# Tuning a nanobody against a plasmid stabilization protein

The target is a plasmid stabilization system protein from Lentilactobacillus, or possibly one domain of it. Its site combines a helix face, the loop that follows it and the N-terminus.

Target sequence: MDPYELSFSNDFQISLKQTIAIWESIGIDAGKIQTFVSDINTAVASLKIFPNRFANVDEKYRIPVPTKQIIIGDHYAILYRVKEATHTVEIGPTYNLKQMGITF

Starting nanobody: QVQLVESGGGVVQPGRSLRLSCAASGFSLSNAIMGWYRQAPGKQRELVASIIGARGPINYADSVKGRFTISRDNSKNTMYLQMNSLKPEDTAVYYCATLVTEGGKDVAYWGQGTQVTVSS

In silico complex, binder last:
Amino acid sequence: MDPYELSFSNDFQISLKQTIAIWESIGIDAGKIQTFVSDINTAVASLKIFPNRFANVDEKYRIPVPTKQIIIGDHYAILYRVKEATHTVEIGPTYNLKQMGITF
Amino acid sequence: QVQLVESGGGVVQPGRSLRLSCAASGFSLSNAIMGWYRQAPGKQRELVASIIGARGPINYADSVKGRFTISRDNSKNTMYLQMNSLKPEDTAVYYCATLVTEGGKDVAYWGQGTQVTVSS
């Protein structure tokens, strides 16, 4: 079984930068930020061989395309989509689970 | 050279326990993305349990939650699956799998599988 290829969306890039900027602005320790980024990298890499282990969230968030989420720590998630036709996983935005309004 | 070798399968009665082992060589388990899959006759291979990275969450299939426990012993470079309260529905070939980065690309490795049969 070949690993899926990852495709990183602009939403992923923008949302991650915004999350880190907010954390830095409120004085979150650099070590905690590094751990968060490391956890994201590991979680996203795991989707290359375990992409379907999490439930769909497209109905919950009113997204018109089948979409899943992977939880990062206690308060964050990343939305993603499994594209079987191209054997790819499209990585969407990082978001705080208490956040209002999620687009992807 | 990356290798995964499963052991510990067998034939047991319902309600009994088995412990599967996945011995890894050629890479370190300590930060690895690892999982157990199973495949029953006529069914697709399904993820049973996973452990990702040093701090990553452990995930279980709903059908095994509360009964199975995944763990690893970094000193022995071995991953385990403790299977308690076994049911006939757990009958399958069990495989361990990992994702390893080699030469800048990610490669999946699978063990040969070990048979677990739960029957009276």

On the target, hydrophobic Ile49 and Phe50 sit where helix turns into loop, with charged Asp39, Lys48 and Arg53 around them. Numbering is sequential along each chain and follows no antibody scheme. All structures and outcomes here are computed predictions, untested by experiment. Each round modifies the working design, meaning the best variant so far.

1. What happens when the binder's isoleucine 33 goes to alanine and threonine 101 to valine? Ile33, in CDR1, rests against the target's Thr42, Ala45, Ser46, Ile49 and Phe50, while Thr101, in CDR3, has no regular partner. Predicted binding is sharply reduced, and the starting design stays. No reliable pose emerges; alanine may be too small to cover the helix, though valine could also contribute.

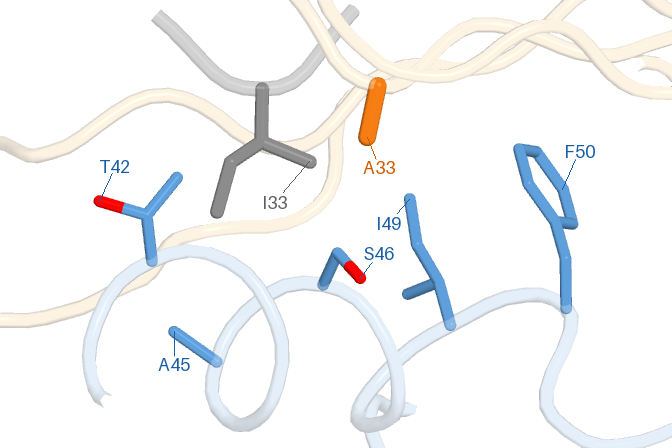
Isoleucine 33 to alanine beside target Thr42, Ala45, Ser46, Ile49 and Phe50, with the old side chain gray, the new one orange and target residues blue. These views use one predicted model apiece and draw its polar contacts as dashes; the description keeps to bonds found in a majority of the models.

2. How does methionine 34 to leucine fare? This CDR1 residue only grazes the target's Phe50. Predicted binding is improved, and the variant becomes the working design. Leucine makes the same marginal contact, so the benefit may be indirect, perhaps through the way CDR1 is supported.

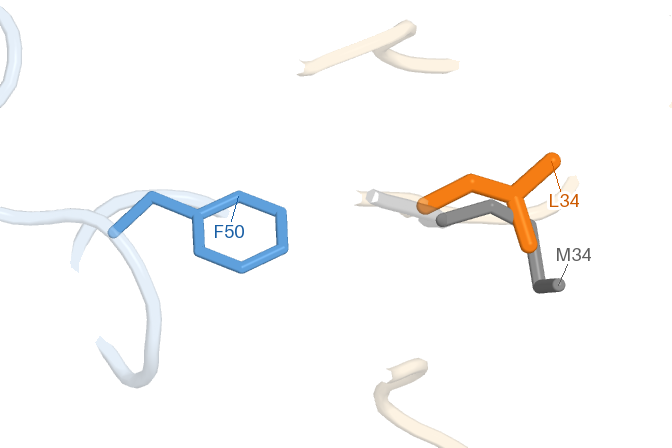
Methionine 34 to leucine, with target Phe50.

3. What about asparagine 59 to glutamine with alanine 108 to valine? Asn59, in CDR2, lies against the target's Arg53, and Ala108, in CDR3, against its Pro3. The pair greatly reduces predicted binding and is dropped. The binder's placement becomes uncertain, and either larger side chain might crowd its neighbors.

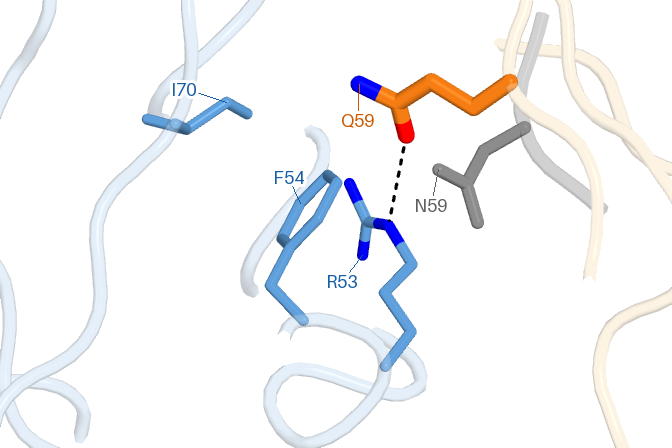
Asparagine 59 to glutamine, with target Arg53, Phe54 and Ile70.

4. What if isoleucine 33 to alanine comes with leucine 34 to histidine? Ile33 spans the target's helix and Phe50, which Leu34 just brushes. Predicted binding is again much reduced, so both residues stay. There is no dependable pose. The alanine shared with round 1 suggests lost hydrophobic packing, although neither round tests it alone.

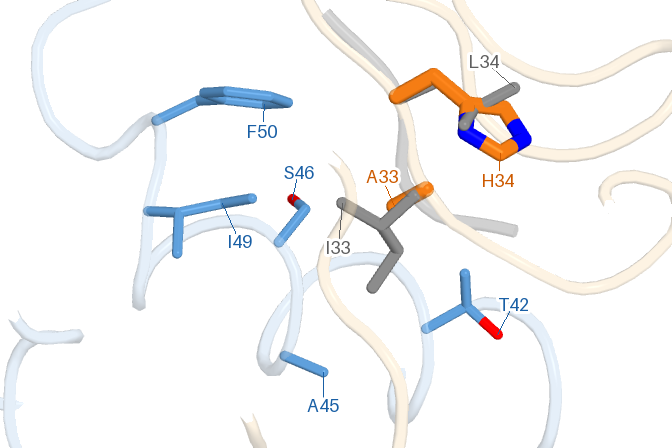
Isoleucine 33 to alanine and leucine 34 to histidine, overlaid on the earlier pose near target Ser46, Ile49 and Phe50.

5. How do glutamate 102 to aspartate and alanine 108 to leucine affect things? Of these CDR3 residues, only Ala108 has a steady partner, the target's Pro3. Predicted binding is reduced, and neither is kept. Asp102 stays free of the target, while Leu108 meets its Ile49 instead of Pro3, possibly because a longer side chain cannot fit where alanine sits.

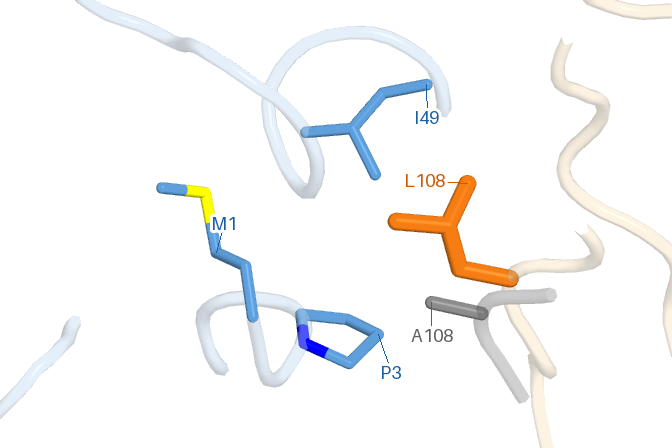
Alanine 108 to leucine, with target Met1, Pro3 and Ile49.

6. What follows from leucine 34 to arginine plus aspartate 106 to asparagine? Leu34 skims the target's Phe50, and Asp106, in CDR3, forms a salt bridge with its Lys48. A large reduction in predicted binding rules the pair out. The pose is unresolved. Asparagine lacks the charge to pair with lysine, and arginine may disturb a position that usually faces into the nanobody's core.

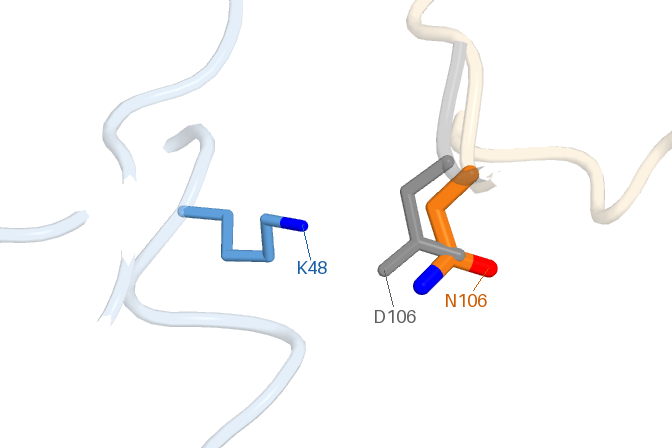
Aspartate 106 to asparagine, overlaid on the earlier pose beside target Lys48.

7. What do leucine 29 to valine and proline 57 to aspartate do? These residues, in CDR1 and CDR2 respectively, have no lasting contact with the target. Predicted binding is improved, and both substitutions join the working design. Neither new residue gains a steady partner, and the binder's Ile33 loses its contact with target Thr42, so the contacts do not explain the gain.

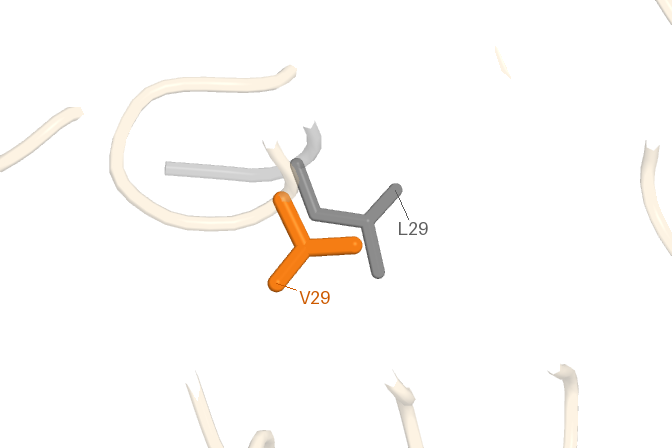
Leucine 29 to valine, with no target residue near enough to draw.

8. How does asparagine 59 to glutamine behave alone? Asn59 leans on the target's Arg53. The substitution reduces predicted binding, so asparagine remains. Glutamine reaches the target's Phe54 as well as Arg53, but touching more need not mean fitting better: its extra length and flexibility may carry a cost.

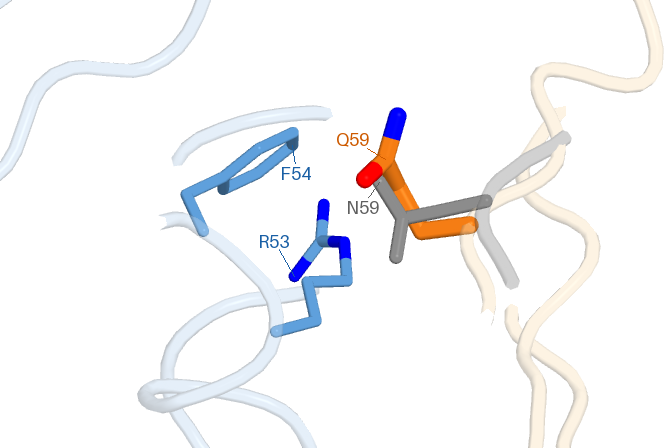
Asparagine 59 to glutamine, with target Arg53 and Phe54.

9. What comes of glycine 53 to serine and arginine 55 to glutamine in CDR2? Gly53 lightly touches the target's Thr42, and Arg55 forms a salt bridge with its Asp39. Predicted binding is strongly reduced, and the working design stands. No clear pose forms. Losing the charge pair is a plausible cause, as is restricting the loop by replacing glycine.

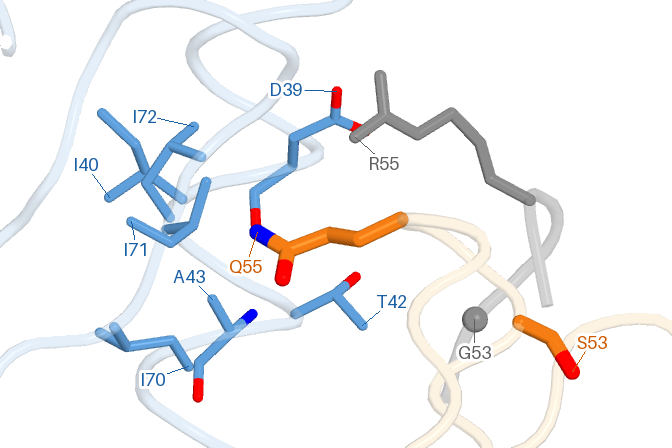
Arginine 55 to glutamine and glycine 53 to serine, overlaid on the earlier pose near target residues including Asp39 and Thr42.

10. How about serine 50 to valine with isoleucine 52 to asparagine? Both CDR2 residues sit against the target's Phe50, and Ile52 also meets its Ser46. With predicted binding greatly reduced, the pair is set aside. Val50 touches target Phe50 and Arg53, but Asn52 has no steady contact, and the binder's Ile33 and Leu99 both lose target Ala45. A polar residue at 52 may weaken the hydrophobic patch, or valine may nudge it out of alignment.

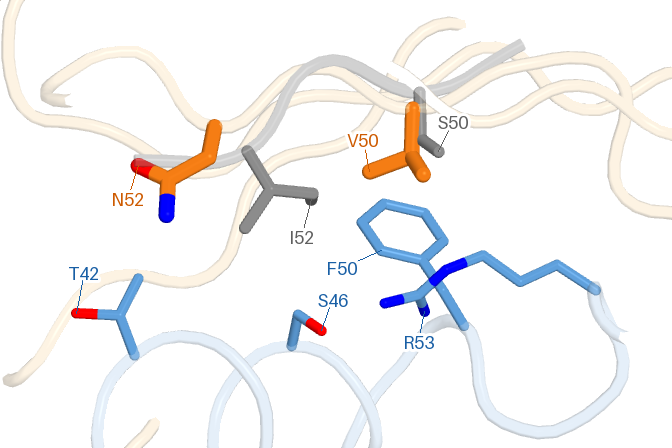
Serine 50 to valine and isoleucine 52 to asparagine, with target Thr42, Ser46, Phe50 and Arg53.

11. What if leucine 34 returns to methionine while glutamate 102 goes to leucine? Leu34 grazes the target's Phe50, and Glu102 has no consistent partner. This improves predicted binding, and both are carried forward. Contacts at these positions stay the same and offer no explanation. Since round 2 favors leucine at 34, Leu102 may be responsible, but it is not tested alone.

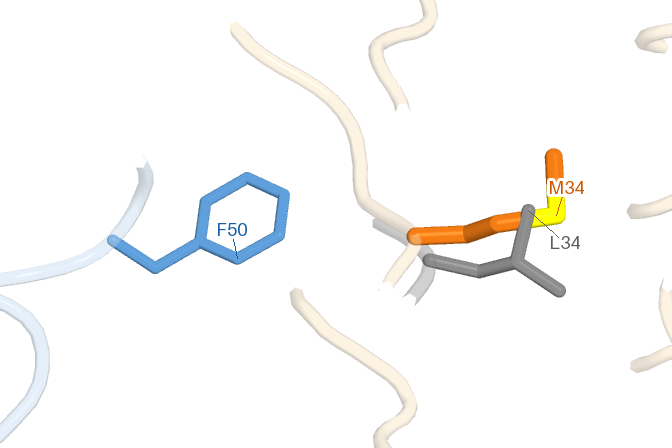
Leucine 34 to methionine, with target Phe50.

12. How do isoleucine 33 to leucine and serine 50 to isoleucine fare? Ile33 lies along the target's helix, once more including Thr42, and both residues touch its Phe50. Predicted binding is steeply reduced, so neither is adopted. The binder cannot be placed reliably. Both replacements are hydrophobic, which suggests that shape and size also matter here.

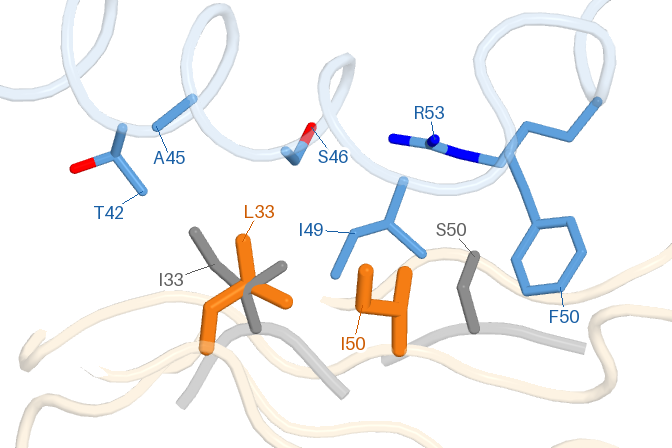
Isoleucine 33 to leucine and serine 50 to isoleucine, with target residues including Ile49, Phe50 and Arg53.

13. What is the effect of glycine 53 to asparagine and aspartate 106 to glutamine? Gly53 brushes the target's Thr42, while Asp106 pairs with its Lys48. The variant is discarded, its predicted binding much reduced and its pose uncertain. As in round 6, a neutral amide cannot preserve the salt bridge, though added bulk at 53 might matter too.

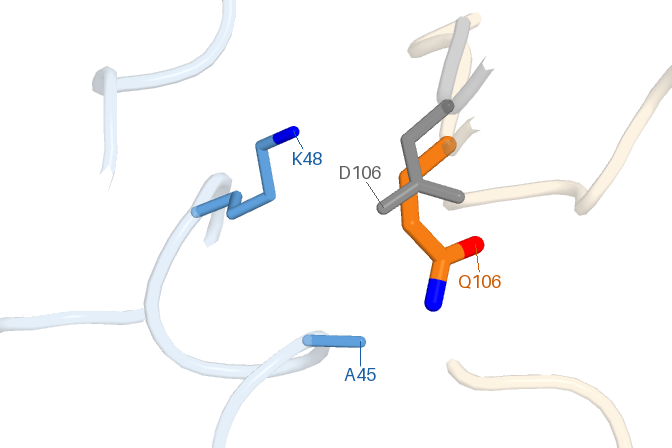
Aspartate 106 to glutamine, overlaid on the earlier pose beside target Ala45 and Lys48.

14. What about isoleucine 52 to lysine with asparagine 59 to serine? Ile52 contacts the target's Ser46 and Phe50, and Asn59 now reaches both its Arg53 and Phe54. Predicted binding is heavily reduced, leaving the working design in place. No convincing pose appears. Lysine probably suits the aromatic patch poorly, and serine may be too short to replace asparagine.

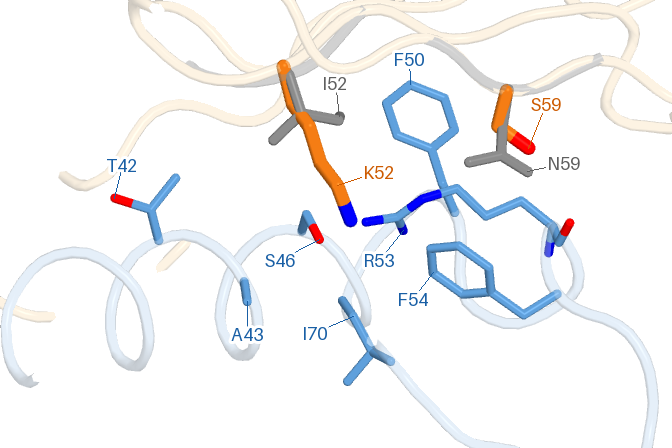
Isoleucine 52 to lysine and asparagine 59 to serine, overlaid on the earlier pose near target Ser46, Phe50, Arg53 and Phe54.

15. How does CDR1 respond to isoleucine 33 to phenylalanine and methionine 34 to valine? Ile33 covers the target's helix and Phe50, which Met34 scarcely reaches. Predicted binding is sharply reduced, and both are rejected. The pose is undetermined, but an aromatic ring may be too bulky at 33, and valine could alter the loop's support.

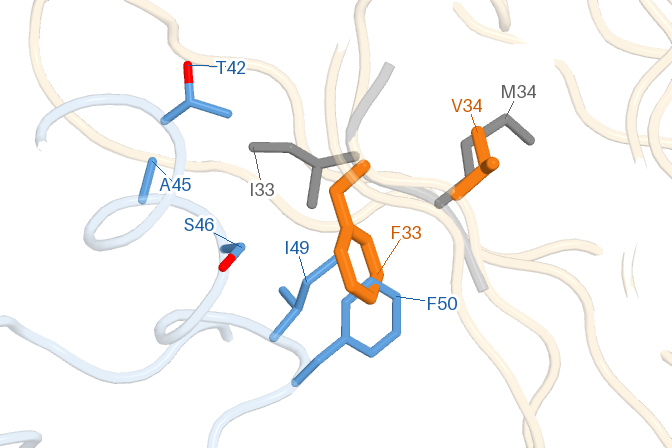
Isoleucine 33 to phenylalanine and methionine 34 to valine, overlaid on the earlier pose near target Ser46, Ile49 and Phe50.

16. What happens with glycine 35 to leucine and asparagine 59 to tyrosine? Gly35, in CDR1, just reaches the target's Phe50, and Asn59 rests on its Arg53 and Phe54. Together they greatly reduce predicted binding and are not kept. No trustworthy pose results, perhaps because both add volume where there is little room.

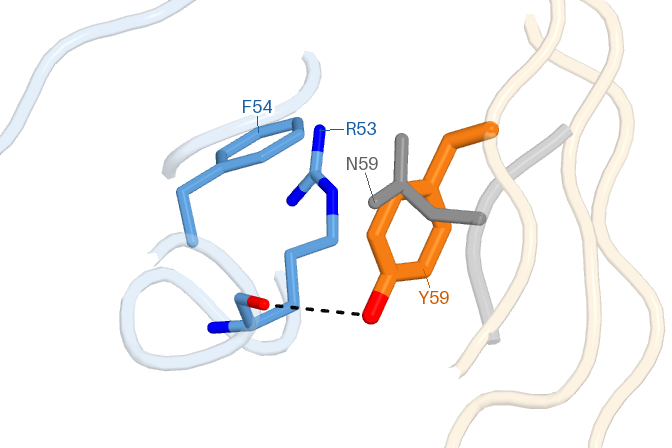
Asparagine 59 to tyrosine, with target Arg53 and Phe54.

17. What if glycine 35 goes to isoleucine and leucine 99 to lysine? Gly35 borders the target's Phe50, while Leu99, in CDR3, nestles among its Pro3, Ala45, Lys48 and Ile49. Predicted binding is strongly reduced, so the working design holds. The binder adopts a different pose: Ile35 meets target Ile26, and Lys99 lies against target Ser25, hydrogen bonding to its backbone. Extra bulk, or a positive charge near Lys48, may disfavor the original site.

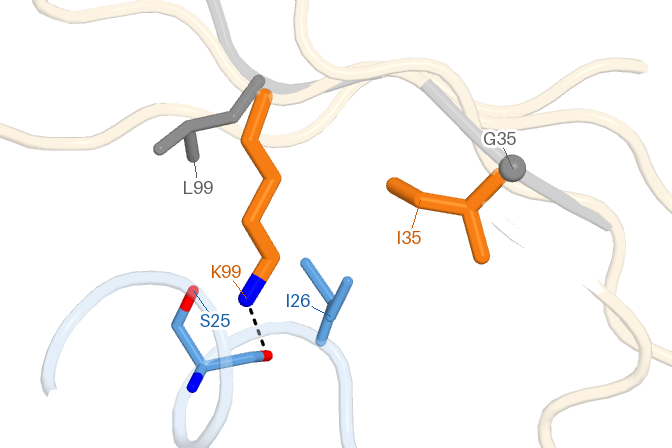
Leucine 99 to lysine and glycine 35 to isoleucine near target Ser25 and Ile26, with the earlier binder overlaid on the variant's pose.

18. How do glycine 35 to glutamate and aspartate 106 to isoleucine compare with the working design? Gly35 skims the target's Phe50, and Asp106 bridges to its Lys48. The reduction in predicted binding is large, and neither is retained. With the pose unclear, plausible causes are a charge pushed toward Phe50 and the missing salt bridge.

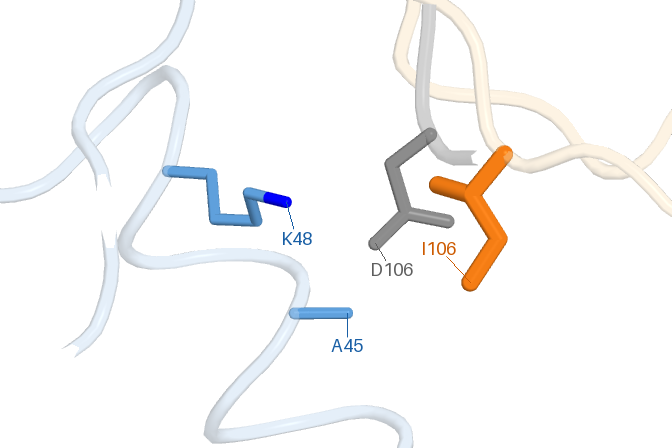
Aspartate 106 to isoleucine, overlaid on the earlier pose beside target Ala45 and Lys48.

19. What do serine 50 to arginine and arginine 55 to glycine bring? Ser50 adjoins the target's Phe50, and Arg55 pairs with its Asp39. Predicted binding is greatly reduced, and the pair is dropped. The binder has no well-defined placement. Glycine cannot form the salt bridge, and the new arginine may crowd the target's Phe50 or repel its Arg53.

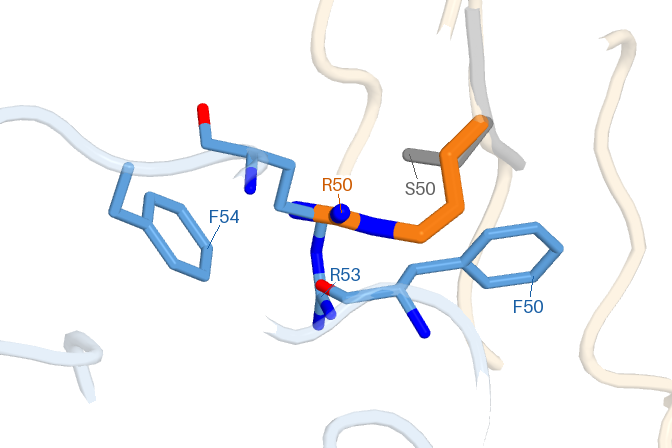
Serine 50 to arginine, overlaid on the earlier pose near target Phe50, Arg53 and Phe54.

The best design overall is the one from round 11: QVQLVESGGGVVQPGRSLRLSCAASGFSVSNAIMGWYRQAPGKQRELVASIIGARGDINYADSVKGRFTISRDNSKNTMYLQMNSLKPEDTAVYYCATLVTLGGKDVAYWGQGTQVTVSS

It differs from the start by leucine 29 to valine, proline 57 to aspartate and glutamate 102 to leucine. Predicted binding is greatly improved, although none of these residues steadily touches the target, and confidence in the modelled interface is moderate.

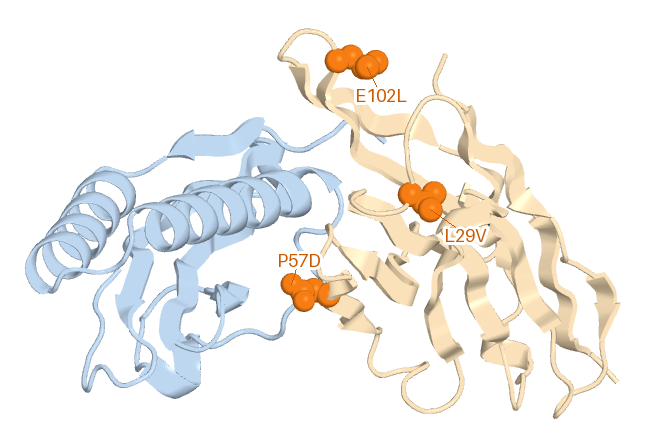
The final complex, with the target pale blue, the binder pale orange and side chains that differ from the start as orange spheres.

The predictions favor a close-fitting hydrophobic cover for the target's Ile49, Phe50 and adjoining helix, supplied by the binder's Ile33, Ile52 and Leu99. Framework residues Tyr37, Leu47 and Trp110, never varied here, extend that surface, with Tyr37 and Trp110 hydrogen bonding to the backbone of target Ile49 and Met1 respectively. At the edges, they favor complementary charges, with binder Arg55 facing target Asp39 and binder Asp106 facing target Lys48, plus a compact Asn59 against target Arg53 and Phe54.

Most substitutions come in pairs, so individual preferences are inferences. Still, the predictions point to keeping the binder's Gly35, Ser50, Gly53 and Ala108 small, and to exploring loop positions outside the main contacts. They argue against reshaping Ile33, putting polar or charged side chains at 52 or 99, and removing either salt bridge.